Nanobody mutations against the UPF0122 protein GMD30_06910

The target is the UPF0122 protein GMD30_06910 from Eubacteriales, possibly just one domain of it. The site is mostly helical and mixes acidic and polar side chains with a few hydrophobic ones. All structures and binding effects described here are predicted by computation, not measured in the laboratory.

Target sequence: MEEKLQQAYLYDFYGELLNEHQRRIYEDFVFNDLSLGEIAGEEGITRQGVADMIKRCGKKLSDYEKKLHLVEKFLSVKQDVEEIHRLAEQFHQTKDEQIVEQIATISNQILEEL

Starting nanobody (VHH): QVQLVESGGGLVQAGDSLRLSCAASGRTFSRGYMGWFRQALGKEREFVAVINLSDGSTYYTDSVKGRFTISRDNAKNTVYLQMNSLKPEDTAVYYCARSDRRYLLFYDEAEPYDYWGQGTQVTVSS

Predicted structure:
Amino acid sequence: MEEKLQQAYLYDFYGELLNEHQRRIYEDFVFNDLSLGEIAGEEGITRQGVADMIKRCGKKLSDYEKKLHLVEKFLSVKQDVEEIHRLAEQFHQTKDEQIVEQIATISNQILEEL
Amino acid sequence: QVQLVESGGGLVQAGDSLRLSCAASGRTFSRGYMGWFRQALGKEREFVAVINLSDGSTYYTDSVKGRFTISRDNAKNTVYLQMNSLKPEDTAVYYCARSDRRYLLFYDEAEPYDYWGQGTQVTVSS
């Protein structure tokens, strides 16, 4: 899950910066679960050539993220929103007012990040 | 201010086990990442293991998978590295590191870690 999920997030944010050929190969590998051999057959190139292209595309996407940090920011905010949701459900069950303070704290942390 | 103090290093024989500890002082953490890097003589510092303090997820470099286990004790604000089946290649100075990022995509690189310990020597003789 981690590697392909990471690849999917990077592609979602930066995939339009790749050329059309790179996008097709990367999508087949990451989203369509095609094997290197299946992709190689479709593209008329070697299995190693497909592996090398996927590695280069992954490197490009990672380099964009190291400069822009959009995926990390998105996932950080997503985690905070998920926790706010959980706390709101907990408040619905318990009516503990300290939960409202926790929600306010997390909400302020999100605003400071944006 | 966060200070990280490693302990538990030493000299052992191949096949032995060691447990490293990293105690964090200052604020108590329920979020962020804590982990271990190591640096052998003449080599660059390399990633070993990390734990996400929020959900307990753990990640390891390939050469230690199945032998090393990272764990935490939130009450003591401490992270542990249990090192089993030690090999001479594991000889290095082990550094504890912490990142305040709530999500760390490139957990195996040193750059996103804001706090570092002084290191503890682990020597594995054949």

Residues are numbered sequentially along each chain, not by an antibody scheme. The starting nanobody engages the site through R31 in CDR1 and through R101, R102, Y103, L105, F106 and E109 in CDR3. Every mutation is in the nanobody, and each candidate is built from and compared with the reference, the best design so far.

1. The first candidate changes L to H at position 105. This CDR3 leucine rests against target Q6, E65, V71 and E72, and its backbone hydrogen-bonds to E72. The mutation is predicted to impair binding. No reliable binding geometry emerges, perhaps because a polar ring suits V71 and the neighboring side-chain carbons less well than leucine does.

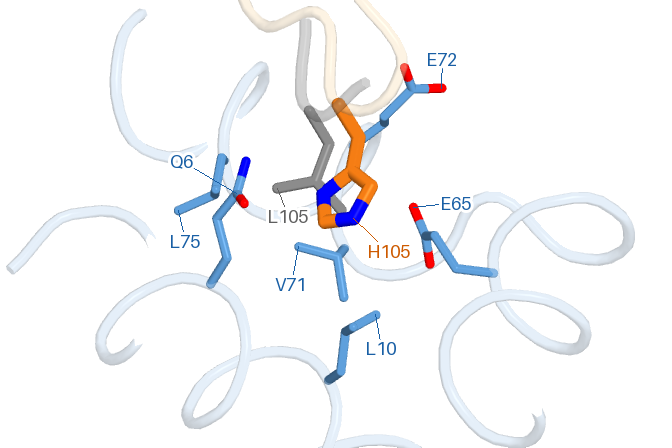
L to H at position 105, with the old side chain in gray, the new one in orange and target residues, including Q6, E65, V71 and E72, in blue. Each close-up shows one of several predicted models, with close polar atoms joined by dashes; the text goes by what most predictions agree on, which may be fewer bonds.

2. The same leucine, lying among target Q6, E65, V71 and E72, is mutated from L to G at position 105. This candidate underperforms in silico, and its placement on the target is uncertain. Glycine has no side chain, so it probably leaves the hydrophobic patch uncovered.

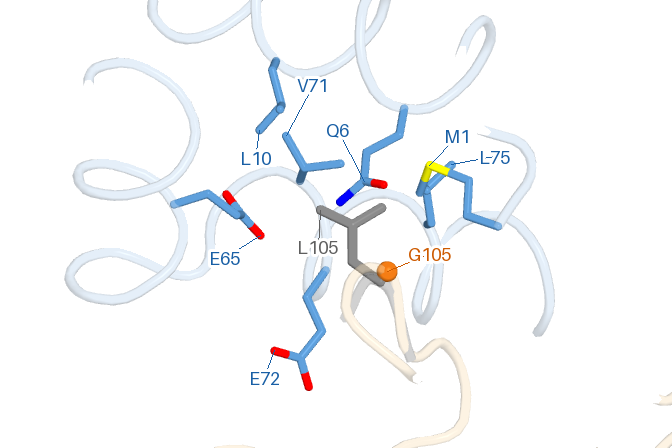
L to G at position 105, shown with target Q6, E65, V71 and E72.

3. Two CDR3 mutations are combined: R to E at position 102 and F to W at position 106. R102 hydrogen-bonds to target S76 and forms salt bridges with D80 and E113, while F106 lies against target S62, E65 and K66. The pair is predicted to improve binding and becomes the reference. W106 keeps the phenylalanine's contacts and adds target L10. E102 keeps the bond to S76 but brings negative charge close to D80 and E113. Elsewhere, nanobody R31 settles against target Q109, and L105 loses touch with target Q6. The larger ring may outweigh the charge repulsion, but neither mutation can be credited alone.

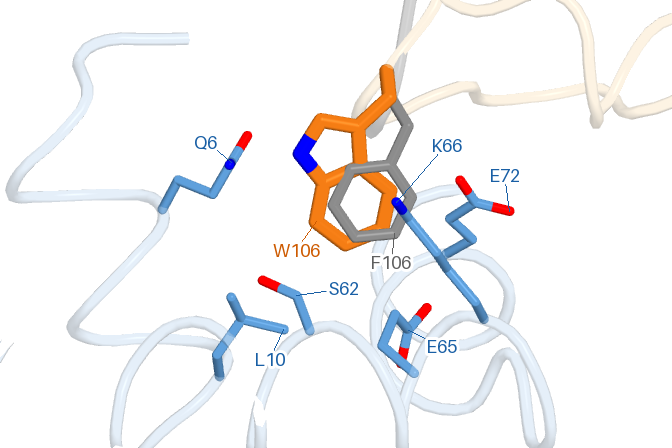
F to W at position 106, shown with target L10, S62, E65 and K66.

4. This candidate pairs R to K at position 31 with W to T at position 106. R31 forms a salt bridge with target D80 and a hydrogen bond with Q109, and W106 covers target L10, S62, E65 and K66. Predicted binding is severely impaired, and the complex cannot be modelled with confidence. Lysine retains the charge with fewer hydrogen-bonding options, and threonine gives up the broad ring. Either or both could be responsible.

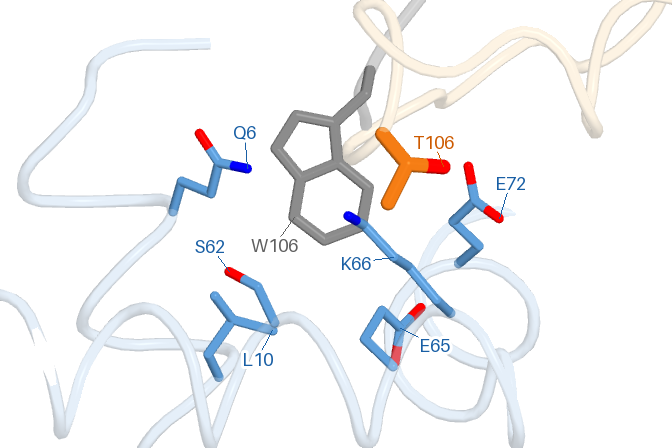
W to T at position 106, shown with target L10, S62, E65 and K66.

5. The mutation E to Y at position 102 replaces the glutamate that hydrogen-bonds to target S76 and sits near the like charges of D80 and E113. The candidate performs about as well as the reference in silico and is not adopted. Tyrosine leans on E113 but loses the hydrogen bond, so relief from repulsion may be offset by that loss or by the ring's bulk.

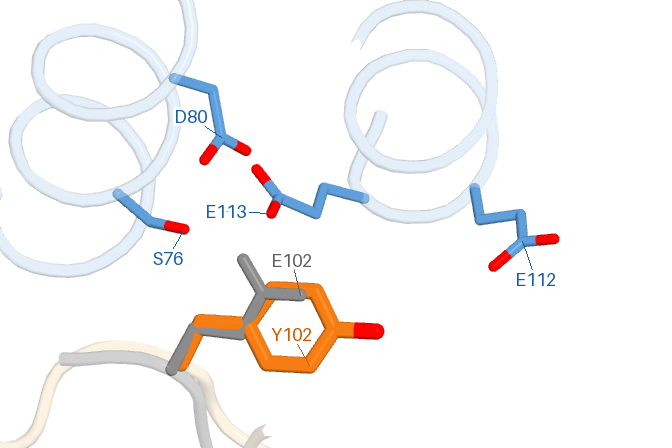
E to Y at position 102, shown with target S76, D80 and E113.

6. Next, E to G at position 102 replaces the same glutamate beside target S76, D80 and E113. The candidate outperforms the reference by a wide margin in silico and takes its place. Glycine only grazes target S76, Q79 and E113, while nanobody R31 gains a hydrogen bond to S76. Since tyrosine also removes the charge without benefit, the gain probably involves extra room for R31 or greater backbone freedom in CDR3.

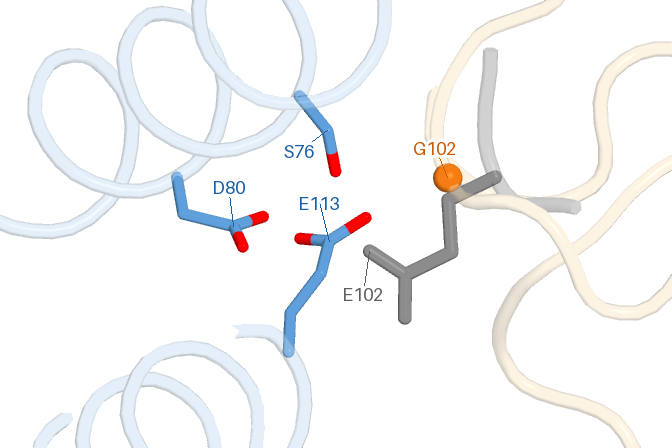
E to G at position 102, shown with target S76, D80 and E113.

7. In CDR1, R to T at position 31 replaces an arginine that now hydrogen-bonds to target S76 and Q109 and forms salt bridges with D80 and E113. Binding is predicted to be impaired. Threonine makes only a glancing contact with Q109, and it appears to lack both the reach and the positive charge that this acidic patch calls for.

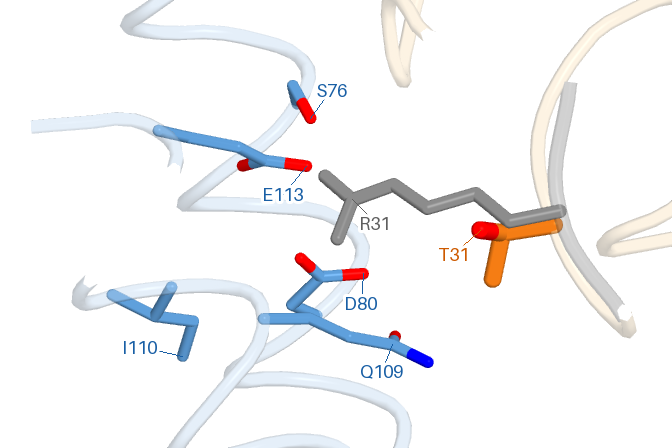
R to T at position 31, shown with target S76, D80, Q109 and E113.

8. Adjacent CDR3 residues change together: L to Q at position 104 and L to F at position 105. L104 just brushes target E72, whereas L105 sits against target M1, E65, V71 and E72. The candidate underperforms badly in silico. Q104 remains marginal, and F105 keeps the backbone bond to E72 while adding contact with target Q6, L10 and L75. These contacts do not explain the loss. The ring may crowd the site, or L104 may support the loop's shape.

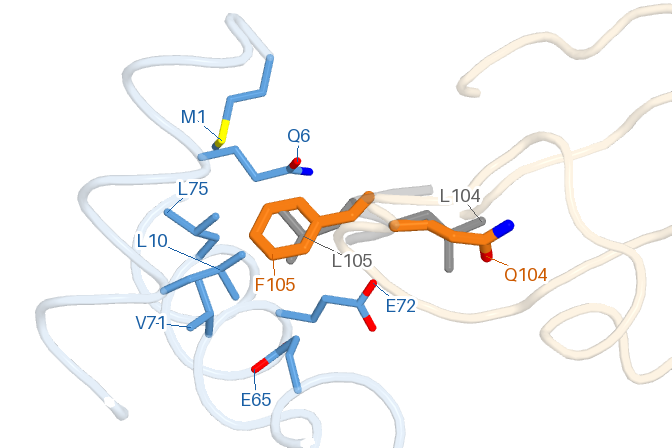
L to F at position 105 and L to Q at position 104, shown with target M1, Q6, L10, E65, V71, E72 and L75.

9. The mutation L to I at position 105 alters the branching of the side chain that meets target M1, E65, V71 and E72. Predicted binding is essentially unchanged, and the reference keeps its leucine. Isoleucine trades M1 for Q6 and preserves the other contacts, including the backbone bond to E72. Its similar size and hydrophobicity probably let it fill the same role.

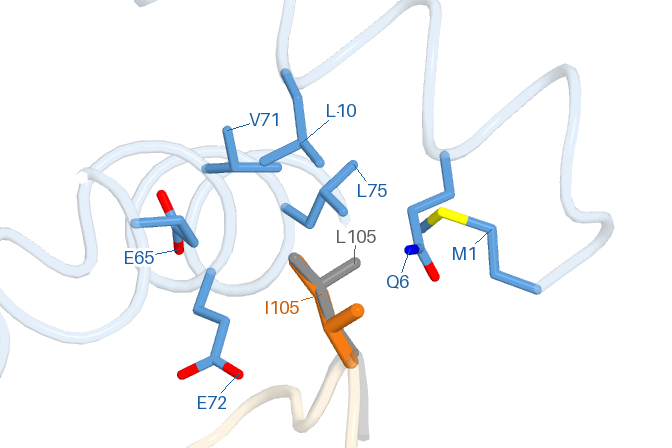
L to I at position 105, shown with target M1, Q6, E65, V71 and E72.

10. Here W to H at position 106 replaces the ring that, in the current reference, lies against target Q6, S62, E65 and K66. The mutation is predicted to impair binding greatly. Histidine does little more than skim target Q6 and E72. A small, polar ring seems unable to cover the surface that tryptophan spans.

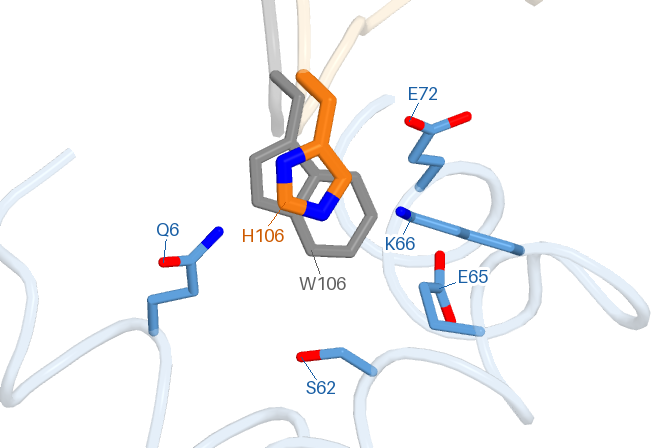
W to H at position 106, shown with target Q6, S62, E65, K66 and E72.

11. With L to Q at position 105, an amide takes the place of the leucine touching target M1, E65, V71 and E72. This candidate falls far short of the reference in silico. Q105 keeps the backbone bond to E72 and adds hydrogen bonds with target Q6, but loses M1, E65 and V71. The loop's other contacts shift too: G102 bonds through its backbone to target S76, and Y103 gains target E72 while losing M1. The new polar bonds apparently cannot make up for the lost hydrophobic fit.

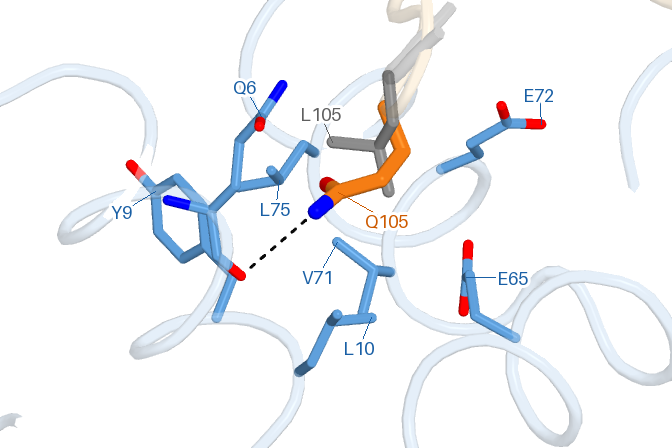
L to Q at position 105, shown with target Q6, E65, V71 and E72.

12. The mutation L to K at position 105 introduces a positive charge where leucine contacts target M1, E65, V71 and E72. A large impairment of binding is predicted, with no dependable arrangement of the complex. Although two of those neighbors are glutamates, the position probably uses their carbon chains rather than their charges, and burying lysine there would be costly.

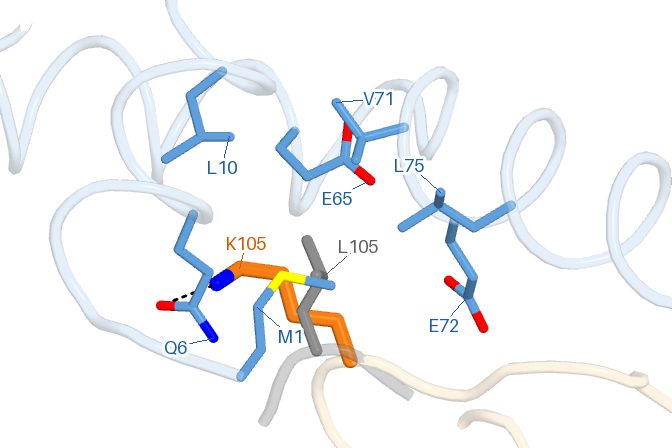
L to K at position 105, shown with target M1, E65, V71 and E72.

13. In CDR2, D to S at position 55 changes an aspartate that makes only faint contact with target Q79. The candidate is on a par with the reference in silico and is not carried forward. Serine has no consistent contact with the target, suggesting that neither short side chain contributes much.

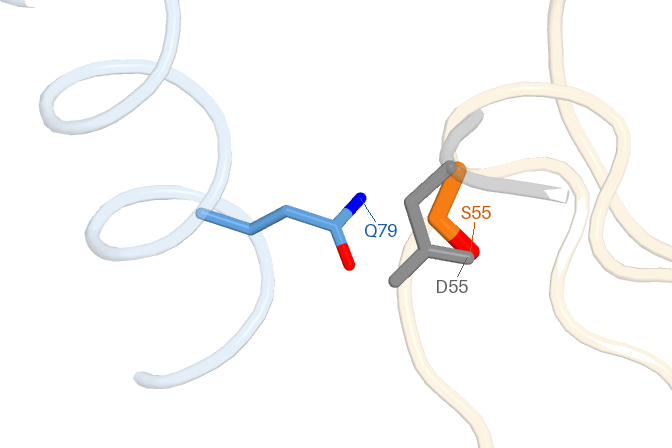
D to S at position 55, shown with target Q79.

14. This candidate combines G to T at position 102 with W to L at position 106. G102 lightly touches target S76, Q79 and E113, and W106 rests on target Q6, S62, E65 and K66. Together the mutations are predicted to impair binding sharply, and the binding mode is unresolved. Threonine may restrict the loop and leucine may cover too little surface, but their effects cannot be separated.

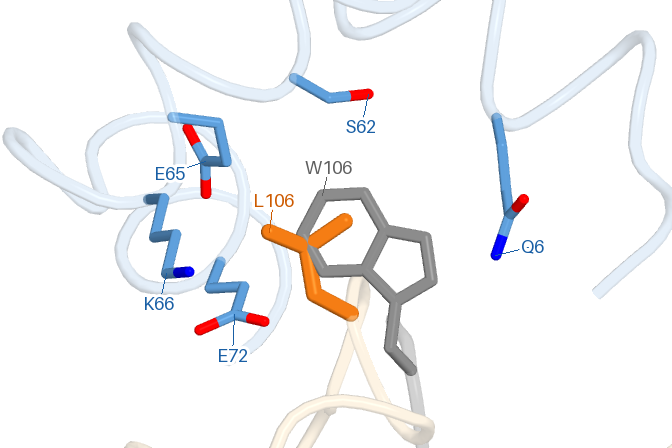
W to L at position 106, shown with target Q6, S62, E65 and K66.

15. The mutations R to F at position 101 and L to R at position 105 are made together. R101 forms a salt bridge with target E72, and L105 nestles against target M1, E65, V71 and E72. The result strongly underperforms in silico and yields no trustworthy model of the complex. Phenylalanine cannot form the salt bridge, and arginine puts charge on the hydrophobic patch, so both are plausible causes.

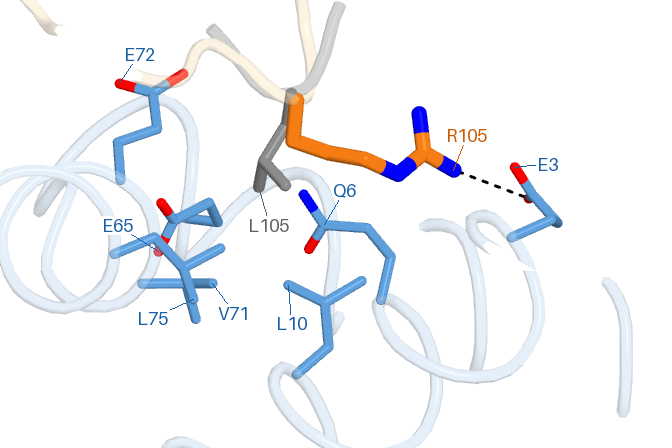
L to R at position 105, shown with target Q6, E65, V71 and E72.

16. The mutation D to Y at position 55 replaces the CDR2 aspartate that scarcely reaches target Q79. It is predicted to improve binding, and the candidate becomes the reference. Tyrosine lies against target Q79 and E83 and hydrogen-bonds to D80. Because serine removes the same negative charge to no effect, the gain likely comes from these new contacts.

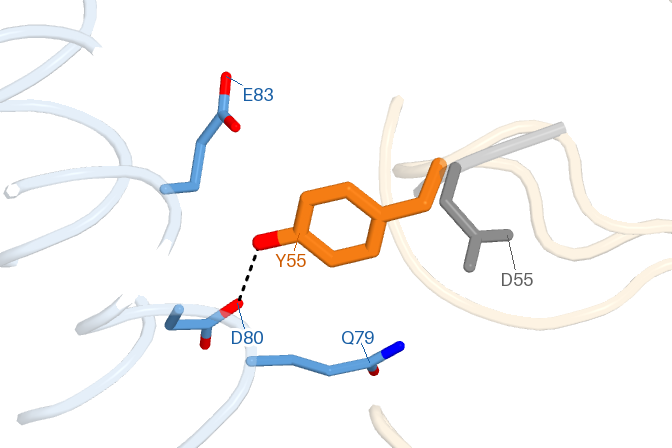
D to Y at position 55, shown with target Q79, D80 and E83.

The best design overall carries D to Y at position 55, R to G at position 102 and F to W at position 106. It far outperforms the starting nanobody in silico, and its interface is predicted with confidence.

Final nanobody: QVQLVESGGGLVQAGDSLRLSCAASGRTFSRGYMGWFRQALGKEREFVAVINLSYGSTYYTDSVKGRFTISRDNAKNTVYLQMNSLKPEDTAVYYCARSDRGYLLWYDEAEPYDYWGQGTQVTVSS

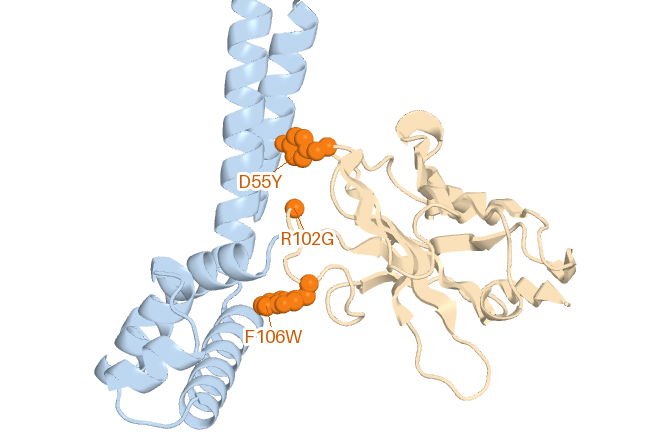
The whole final complex, with the target in pale blue, the nanobody in pale orange and the side chains that differ from the start as orange spheres.

Against this target, the predictions favor a hydrophobic CDR3 center flanked by complementary charges. Nanobody position 105 suits leucine or isoleucine against target V71, E65 and E72, and position 106 suits a large aromatic ring over target S62, E65 and K66. Arginine is favored at position 31, where it reaches target S76, D80, Q109 and E113. Glycine does best at neighboring interface position 102, and tyrosine at position 55 extends the contact to target Q79, D80 and E83.

The final model also retains the salt bridges from nanobody R101 to target E72 and from nanobody E109 to target K66, along with nanobody Y103 against target M1, L75, S76 and Q79, though none is tested alone. The predictions argue against glycine and polar or charged residues at position 105, a small polar ring at 106, a short neutral side chain at 31, and glutamate or tyrosine in place of glycine at 102. Extra contacts alone do not ensure better predicted binding, since each side chain must also match its patch in size and chemistry.